Client: What surface of the target does the binder cover?

Consultant: The target is a phage resistance protein from Lacticaseibacillus. The binder lies across a helical stretch and the strands beside it, covering hydrophobic side chains with charged ones around the rim. Every structure and outcome here is inferred by computation, not observed.

Client: The target sequence is: MPRKSRKMPYKKIIAIYCEGESEKAYFKMLKRKYHAANVHVHSPKLVITSVGLSGMSLLKKAFQKVQRLKSNEQAEEVYVVFDRDSLGPSEIADCRRFAMQHNMSIISQMSILKSGS

The starting binder, a three-helix minibinder, is: SEEEEIRRTLAEIHKTMAKVFPDPKIREGFERSAKESVEMAMRELGFSKKKALRLGLAFLLIILRVLQNQ

Predicted structure:
Amino acid sequence: MPRKSRKMPYKKIIAIYCEGESEKAYFKMLKRKYHAANVHVHSPKLVITSVGLSGMSLLKKAFQKVQRLKSNEQAEEVYVVFDRDSLGPSEIADCRRFAMQHNMSIISQMSILKSGS
Amino acid sequence: SEEEEIRRTLAEIHKTMAKVFPDPKIREGFERSAKESVEMAMRELGFSKKKALRLGLAFLLIILRVLQNQ
């Protein structure tokens, strides 16, 4: 049951936006399998949303959805996952710029944008 | 090349996994679950092996980053 709490301990919310229903289904399957491997005992809450778009369109729609989240639904980190195979280098650069401007992380080909430290 | 990127991503995952989960049995469980998930994605969701691997590694990278930052 959903509930709102302002001063009680809570798990961080991590939002994952992806292209389609099959990608969402796969991520839900992975979430369940990794929970069974005892990975998620203390992990944050993962909220997985499919958008039906890719690339820049997906990023823009994900940002719109993030802006509409209620205060108790705010995600501490936002990841946007799409296949870069259909994008040229300048399109990928534009996507990265948009994501940086709006505090979102792109996972387009398995590299993590926040590398090192 | 794509194969080099995959290899470097796997090396990064392995390094991060050892840091987050020192117990090798837990790491082996992850590897087994990832392989099973790739096979299920191909069979049940119609993914190519390439797509299943890319999305599976993407998800694992997210999980490890989140756990590392807790």

Are lysine in place of Leu45 and serine in place of Ala52 predicted to strengthen its binding?

Consultant: No, predicted binding gets much weaker. The binder's Leu45, on helix 2, rests against target Tyr26, whereas lysine meets Ala25 instead. Position 52, on helix 3, keeps its backbone hydrogen bond to Tyr26. Losing hydrophobic cover over that ring may be the cost, but the mutations come together, so neither can be singled out.

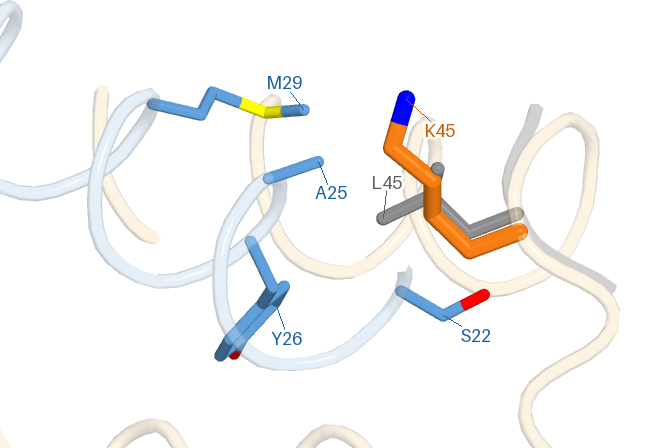
Lysine in place of Leu45 near target Ser22, Ala25, Tyr26 and Met29, with the old side chain gray, the new one orange and target residues blue. Throughout, dashed lines are the polar contacts of just the one model drawn; the text goes by what most predictions agree on, which may be fewer bonds.

Client: Rate methionine in place of Lys51: helps, hurts or neutral?

Consultant: Neutral, as modelled. This helix 3 lysine forms a salt bridge with target Glu23, while methionine only grazes target Asp83. The charge pair seems dispensable, and the starting design remains the baseline.

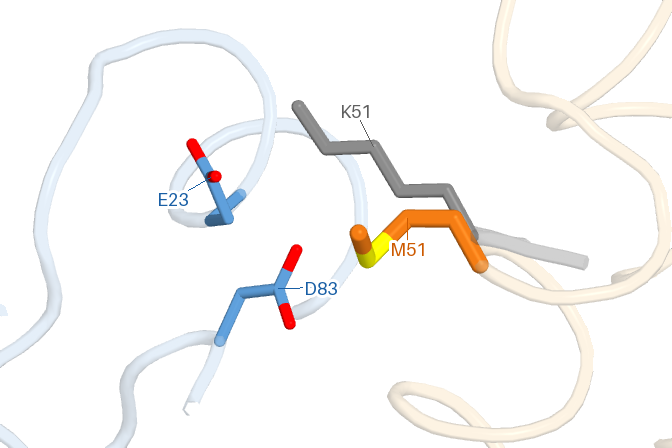
Methionine in place of Lys51, with target Glu23 and Asp83.

Client: Do glutamate in place of Val38 and glutamine in place of Met40 make the binder stickier?

Consultant: Yes, it is predicted to be stickier, and this becomes the baseline. On helix 2, position 38 still just brushes target Tyr26 and position 40 still lies against target Met29. The binder's Ala34 gains contact with target Tyr34, but the contacts offer no clear explanation.

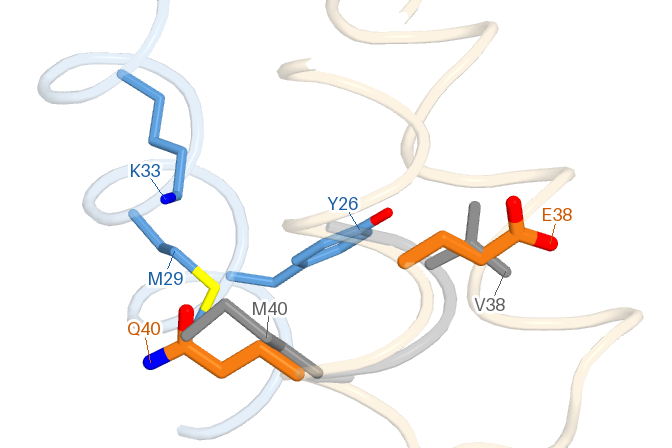
Glutamate in place of Val38 and glutamine in place of Met40, with target Tyr26, Met29 and Lys33.

Client: Should the variant with isoleucine in place of Thr9 and leucine in place of Gly56 bind worse than that baseline?

Consultant: No, it is expected to bind better, so both mutations carry forward. On helix 1, threonine hardly reaches target Met110, while isoleucine settles against Ile112. On helix 3, leucine meets target Leu30, which glycine only skirts. The binder's His14, Met17 and Phe30 also make new contacts with target Tyr34. Added hydrophobic contact may help, though the credit cannot be divided.

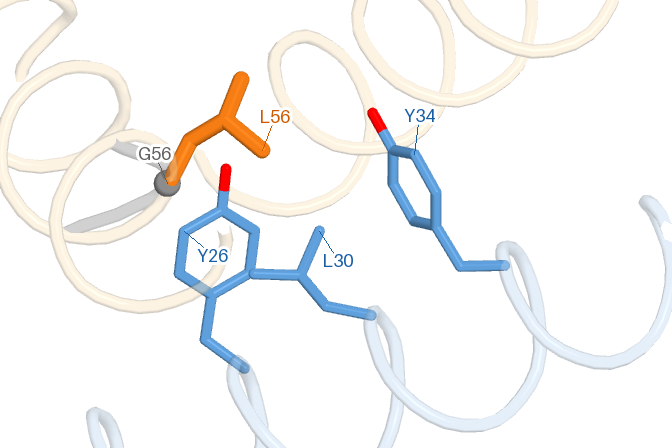
Leucine in place of Gly56, with target Tyr26, Leu30 and Tyr34.

Client: Does serine in place of Phe47 strengthen binding?

Consultant: No, computed binding gets far weaker, so Phe47 stays. From the loop between helices 2 and 3, its ring covers target Ser22 and Tyr26. Serine makes no lasting contact, and the interface around target Tyr34 rearranges too. A small polar side chain probably leaves this patch uncovered.

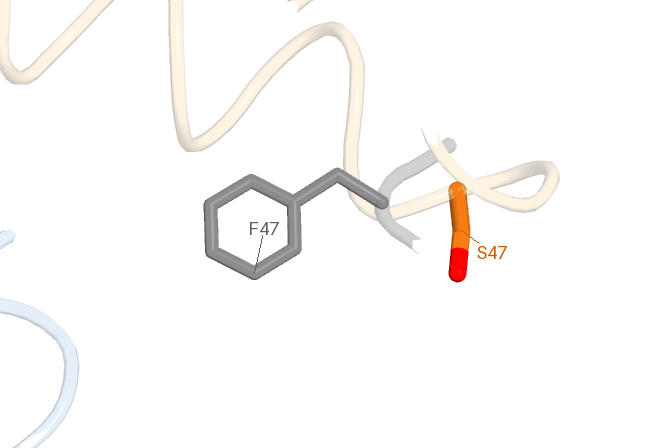
Serine in place of Phe47, with the old binder laid onto the new pose and no target residue near enough to draw.

Client: How do you rate methionine in place of Phe21 with tryptophan in place of Phe59?

Consultant: Neutral in the predictions. The binder's loop residue 21 loosens its hold on target Val39. On helix 3, tryptophan keeps the contacts of Phe59 with target Phe27, Leu30, Lys31 and Leu46 but loses Tyr34. This pocket apparently accepts a larger ring without rewarding it.

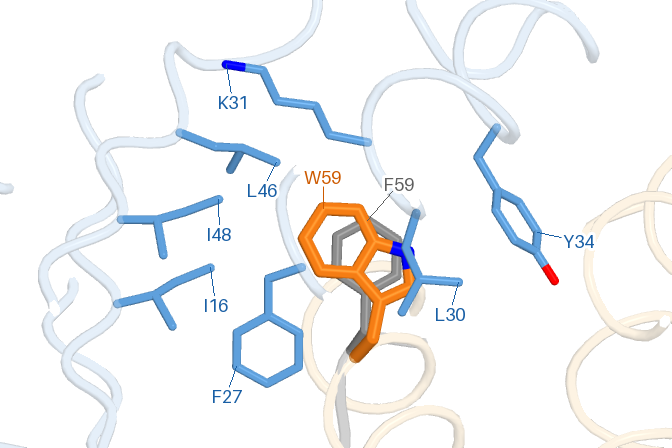
Tryptophan in place of Phe59, among target Ile16, Phe27, Leu30, Lys31, Tyr34, Leu46 and Ile48.

Client: Do threonine in place of Phe30 and aspartate in place of Ser33 make it stickier?

Consultant: No, it is predicted to be less sticky. The binder's Phe30, on helix 2, touches target Tyr34, Ala37 and Val39, and its backbone hydrogen-bonds to Tyr34. Threonine retains only the packing against Tyr34. Aspartate stays beside target Lys33 but gives up Tyr34. Thinner coverage there is a plausible cause, from either mutation or both.

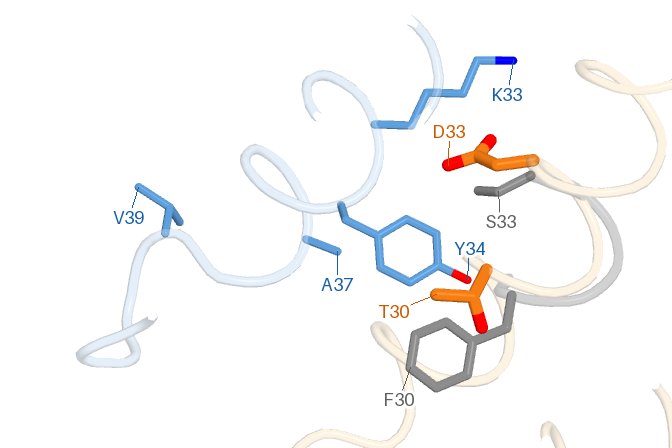
Threonine in place of Phe30 and aspartate in place of Ser33, with target Lys33, Tyr34, Ala37 and Val39.

Client: With alanine in place of Ser37 and methionine in place of Phe47, should it bind worse than the baseline?

Consultant: No, predicted binding is about the same. Alanine, on helix 2, touches target Leu30 as serine does, and methionine still covers target Ser22 and Tyr26. Together with the earlier step at position 47, this suggests a need for hydrophobic bulk that does not have to be aromatic.

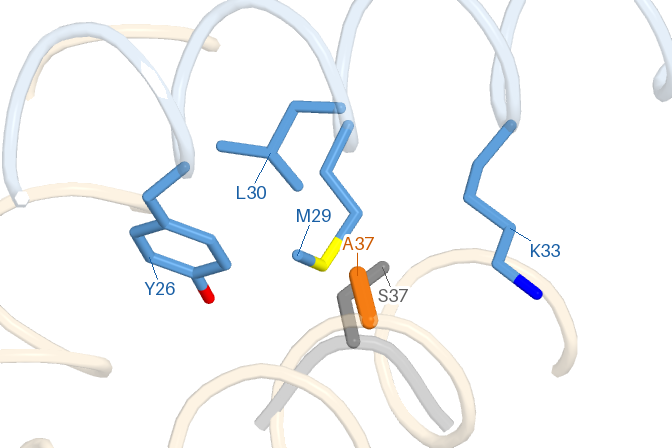
Alanine in place of Ser37, with target Tyr26, Met29, Leu30 and Lys33.

Client: Does tyrosine in place of Phe59 strengthen binding?

Consultant: No, modelled binding stays about level. Tyrosine keeps target Phe27, Leu30 and Leu46 and adds a hydrogen bond to Asn38, but loses Lys31 and Tyr34. The polar gain may simply offset the lost packing.

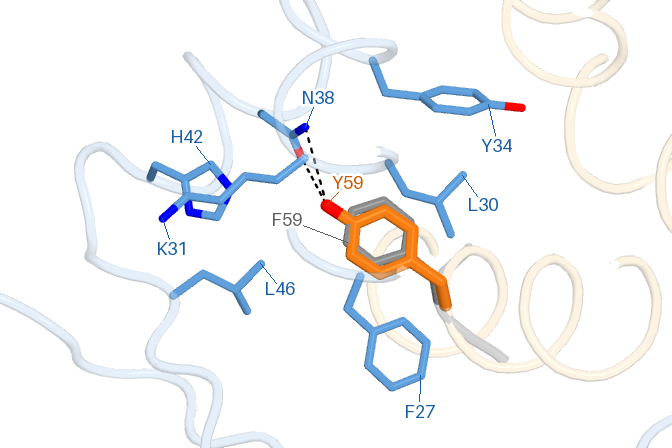
Tyrosine in place of Phe59, with target Phe27, Leu30, Lys31, Tyr34, Asn38, His42 and Leu46.

Client: Rate aspartate in place of Ala34 together with arginine in place of Glu36.

Consultant: Predicted to be neutral. Position 34, on helix 2, has only glancing contacts either way. The binder's Glu36 forms a salt bridge with target Lys33, and arginine puts a like charge there instead. Such tolerance suggests that the pair matters little, perhaps because water screens it.

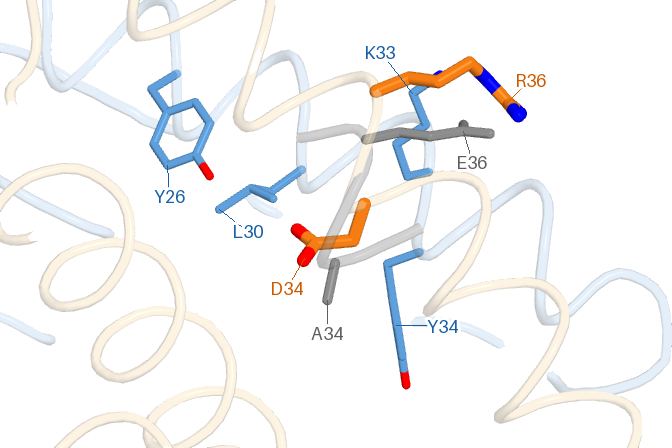
Aspartate in place of Ala34 and arginine in place of Glu36, with target Tyr26, Leu30, Lys33 and Tyr34.

Client: Is the binder stickier with serine in place of Glu5 and methionine in place of Arg65?

Consultant: No, it is computed to be about equally sticky. Serine, on helix 1, largely lets go of target Leu113. On helix 3, methionine lies against target Tyr79 just as arginine does, so a long side chain may suffice there, charged or not.

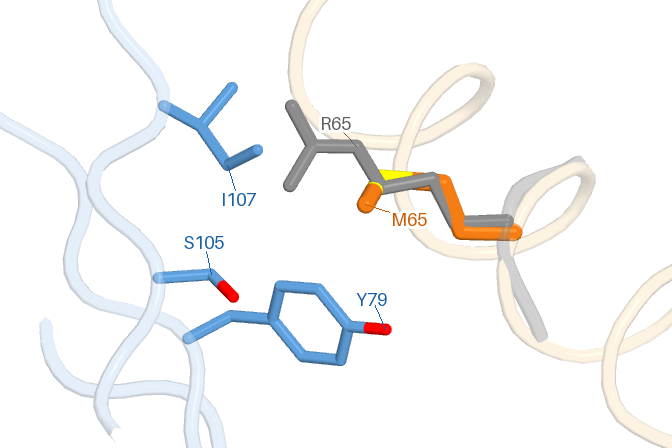
Methionine in place of Arg65, with target Tyr79, Ser105 and Ile107.

Client: Should the variant with proline in place of Glu5 bind worse than the baseline?

Consultant: No, it is expected to bind about the same. Like serine, proline only grazes target Leu113, so that contact seems to contribute little. Proline can disrupt a helix, but it is often tolerated near the beginning of one.

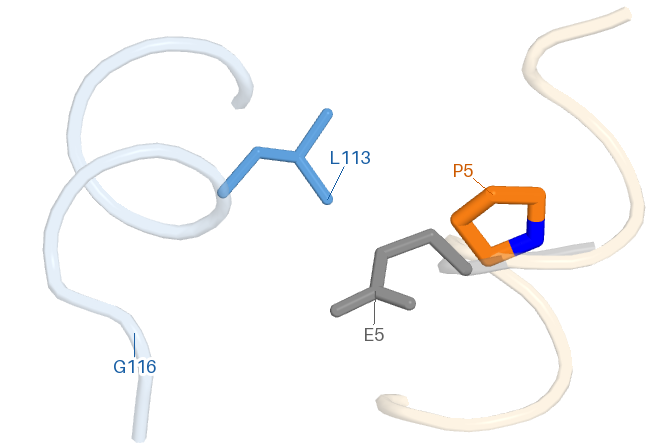
Proline in place of Glu5, with target Leu113 and Gly116.

Client: Do arginine in place of Gln40 and methionine in place of Phe47 strengthen binding?

Consultant: No, predicted binding hardly moves. Arginine keeps the contact with target Met29 while bringing its charge near the like charge of target Arg32. Methionine again covers target Ser22 and Tyr26, supporting the idea that it can stand in for the ring.

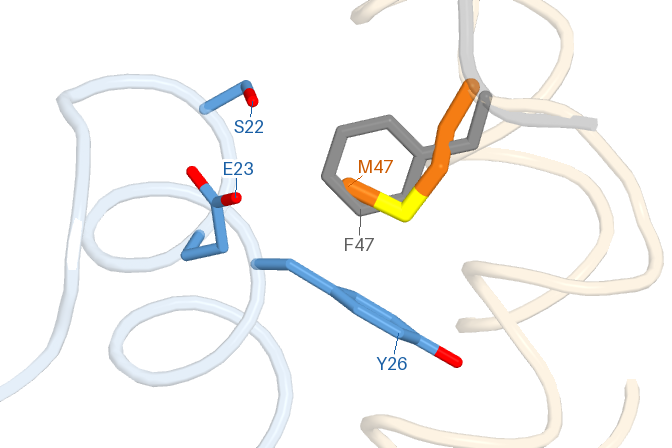
Methionine in place of Phe47, with target Ser22, Glu23 and Tyr26.

Client: Histidine in place of Leu64: helps, hurts or neutral?

Consultant: It is predicted to help, and it joins the baseline. Neither side chain at this helix 3 position has a persistent target contact. Elsewhere, the binder's Phe21, Phe30 and Ser37 gain target Tyr34, Lys33 and Met29, respectively, while His14, Met17 and the Phe30 backbone let go of Tyr34. The effect may be indirect, and the contacts do not settle its cause.

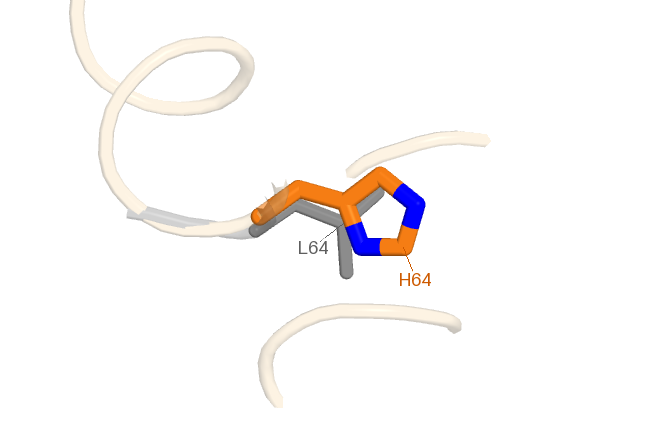
Histidine in place of Leu64, with no target residue close enough to show.

Client: Do methionine in place of Gln40 and glycine in place of Leu56 make it stickier?

Consultant: No, it is about equally sticky in the model, so the baseline keeps Gln40 and Leu56. Methionine still meets target Met29, while glycine loses the firm contact with target Leu30. Both mutations restore starting residues, which cautions against crediting either position with the earlier gains.

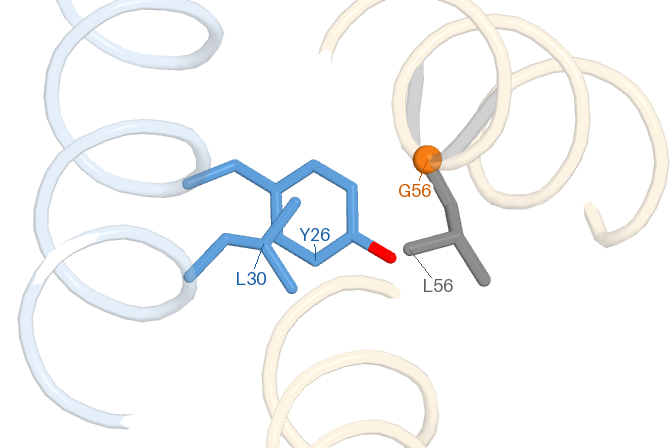
Glycine in place of Leu56, with target Tyr26 and Leu30.

Client: With lysine in place of Arg54, should it bind worse than the baseline?

Consultant: No, it is predicted to bind about the same. From helix 3, either positive side chain forms salt bridges with target Asp83 and Asp85 and rests against Gln109, so the chemistry is preserved.

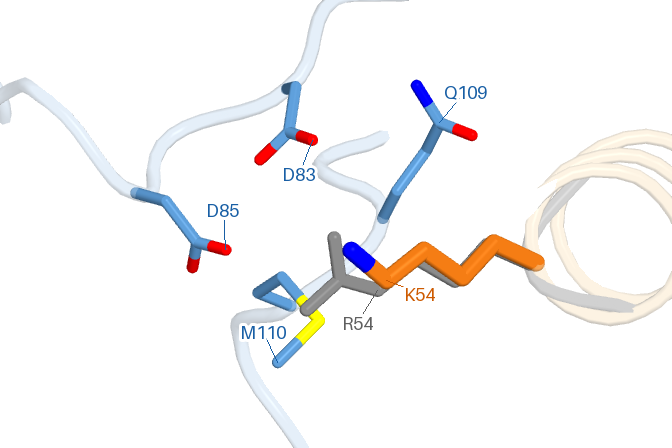
Lysine in place of Arg54, with target Asp83, Asp85, Gln109 and Met110.

Client: Does isoleucine in place of Leu57 strengthen binding?

Consultant: No, computed binding is much the same. Isoleucine, on helix 3, sits more snugly against target Ile112 than leucine does, but the binder's Leu61 loses target Ile107. The two changes may cancel.

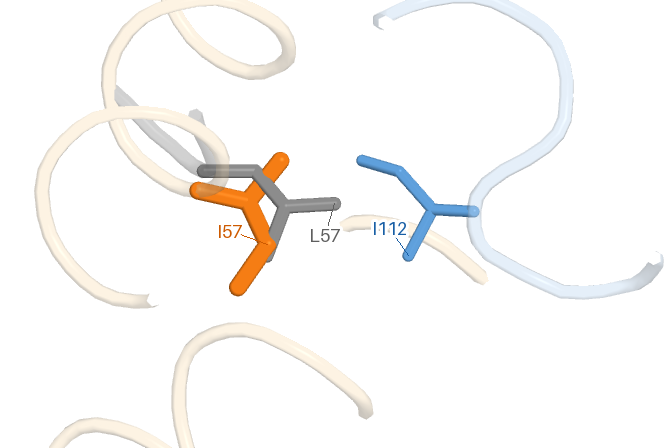
Isoleucine in place of Leu57, beside target Ile112.

Client: What is your rating for phenylalanine in place of Arg54?

Consultant: Neutral, by prediction. The salt bridges from position 54 disappear, and the ring spreads over target Val81, Phe82, Asp83, Ile107, Ser108, Gln109 and Ile112. The binder's Lys50 and Lys51 pair with target Asp85 and Asp83 instead. Even this broad new packing brings no net gain.

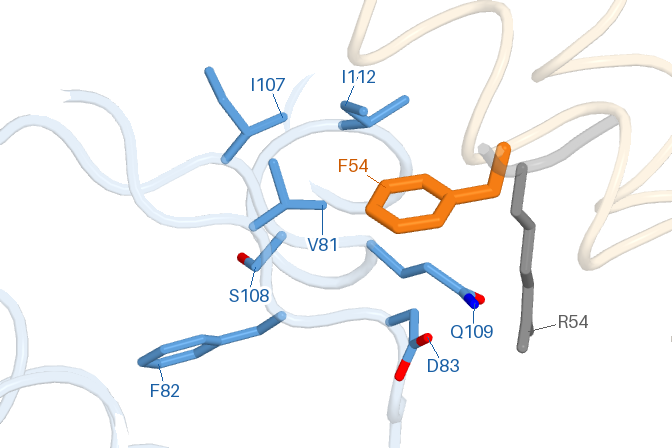
Phenylalanine in place of Arg54, among target Val81, Phe82, Asp83, Ile107, Ser108, Gln109 and Ile112.

Client: Do isoleucine in place of Glu38 and glutamine in place of Arg54 make it stickier?

Consultant: No, it is expected to be about equally sticky. Position 38 remains at the fringe of target Tyr26. Glutamine keeps target Gln109 but loses both salt bridges, with nothing evident replacing them. Position 54 therefore seems not to need a charge.

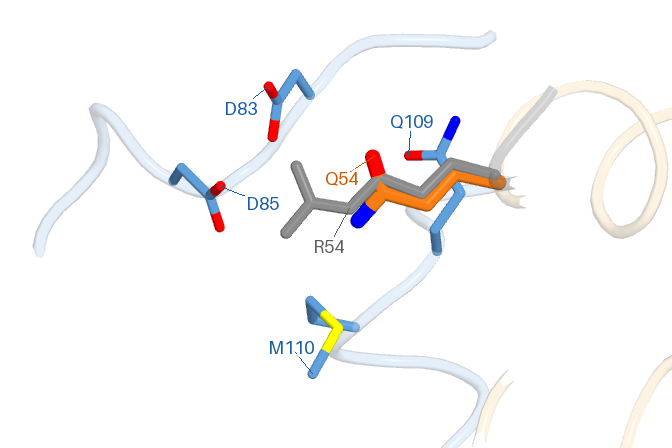
Glutamine in place of Arg54, with target Asp83, Asp85, Gln109 and Met110.

Client: Which design comes out best overall?

Consultant: The baseline carrying Ile9, Glu38, Gln40, Leu56 and His64. It is predicted to bind far better than the start, and its interface is modelled with confidence. Its sequence is: SEEEEIRRILAEIHKTMAKVFPDPKIREGFERSAKESEEQAMRELGFSKKKALRLLLAFLLIIHRVLQNQ

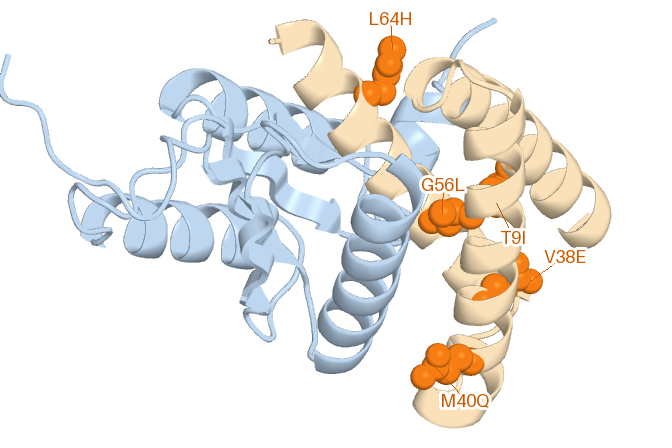
The whole final complex, with the target pale blue, the binder pale orange and side chains that differ from the start as orange spheres.

Client: What does this target want from a binder?

Consultant: The predictions favor hydrophobic cover along its helical stretch. The clearest case is binder position 47, over target Ser22 and Tyr26, where phenylalanine or methionine serves. They also favor keeping the binder's Leu45 with Ala52 at target Tyr26, and Phe30 with Ser33 around target Tyr34, though that evidence comes from paired mutations.

Binder position 59 accepts each aromatic ring tried beside target Phe27, Leu30 and Leu46. The binder's Leu55, Ile62, Ile63 and Val66 extend the hydrophobic surface from that helix onto the target's strands, but their importance is untested. Histidine is preferred to leucine at position 64, away from the contact surface.

The salt bridges from binder positions 36, 51 and 54 each look negotiable. What the predictions discourage is trading the large hydrophobic side chains over target Tyr26 and Tyr34 for small polar or charged ones.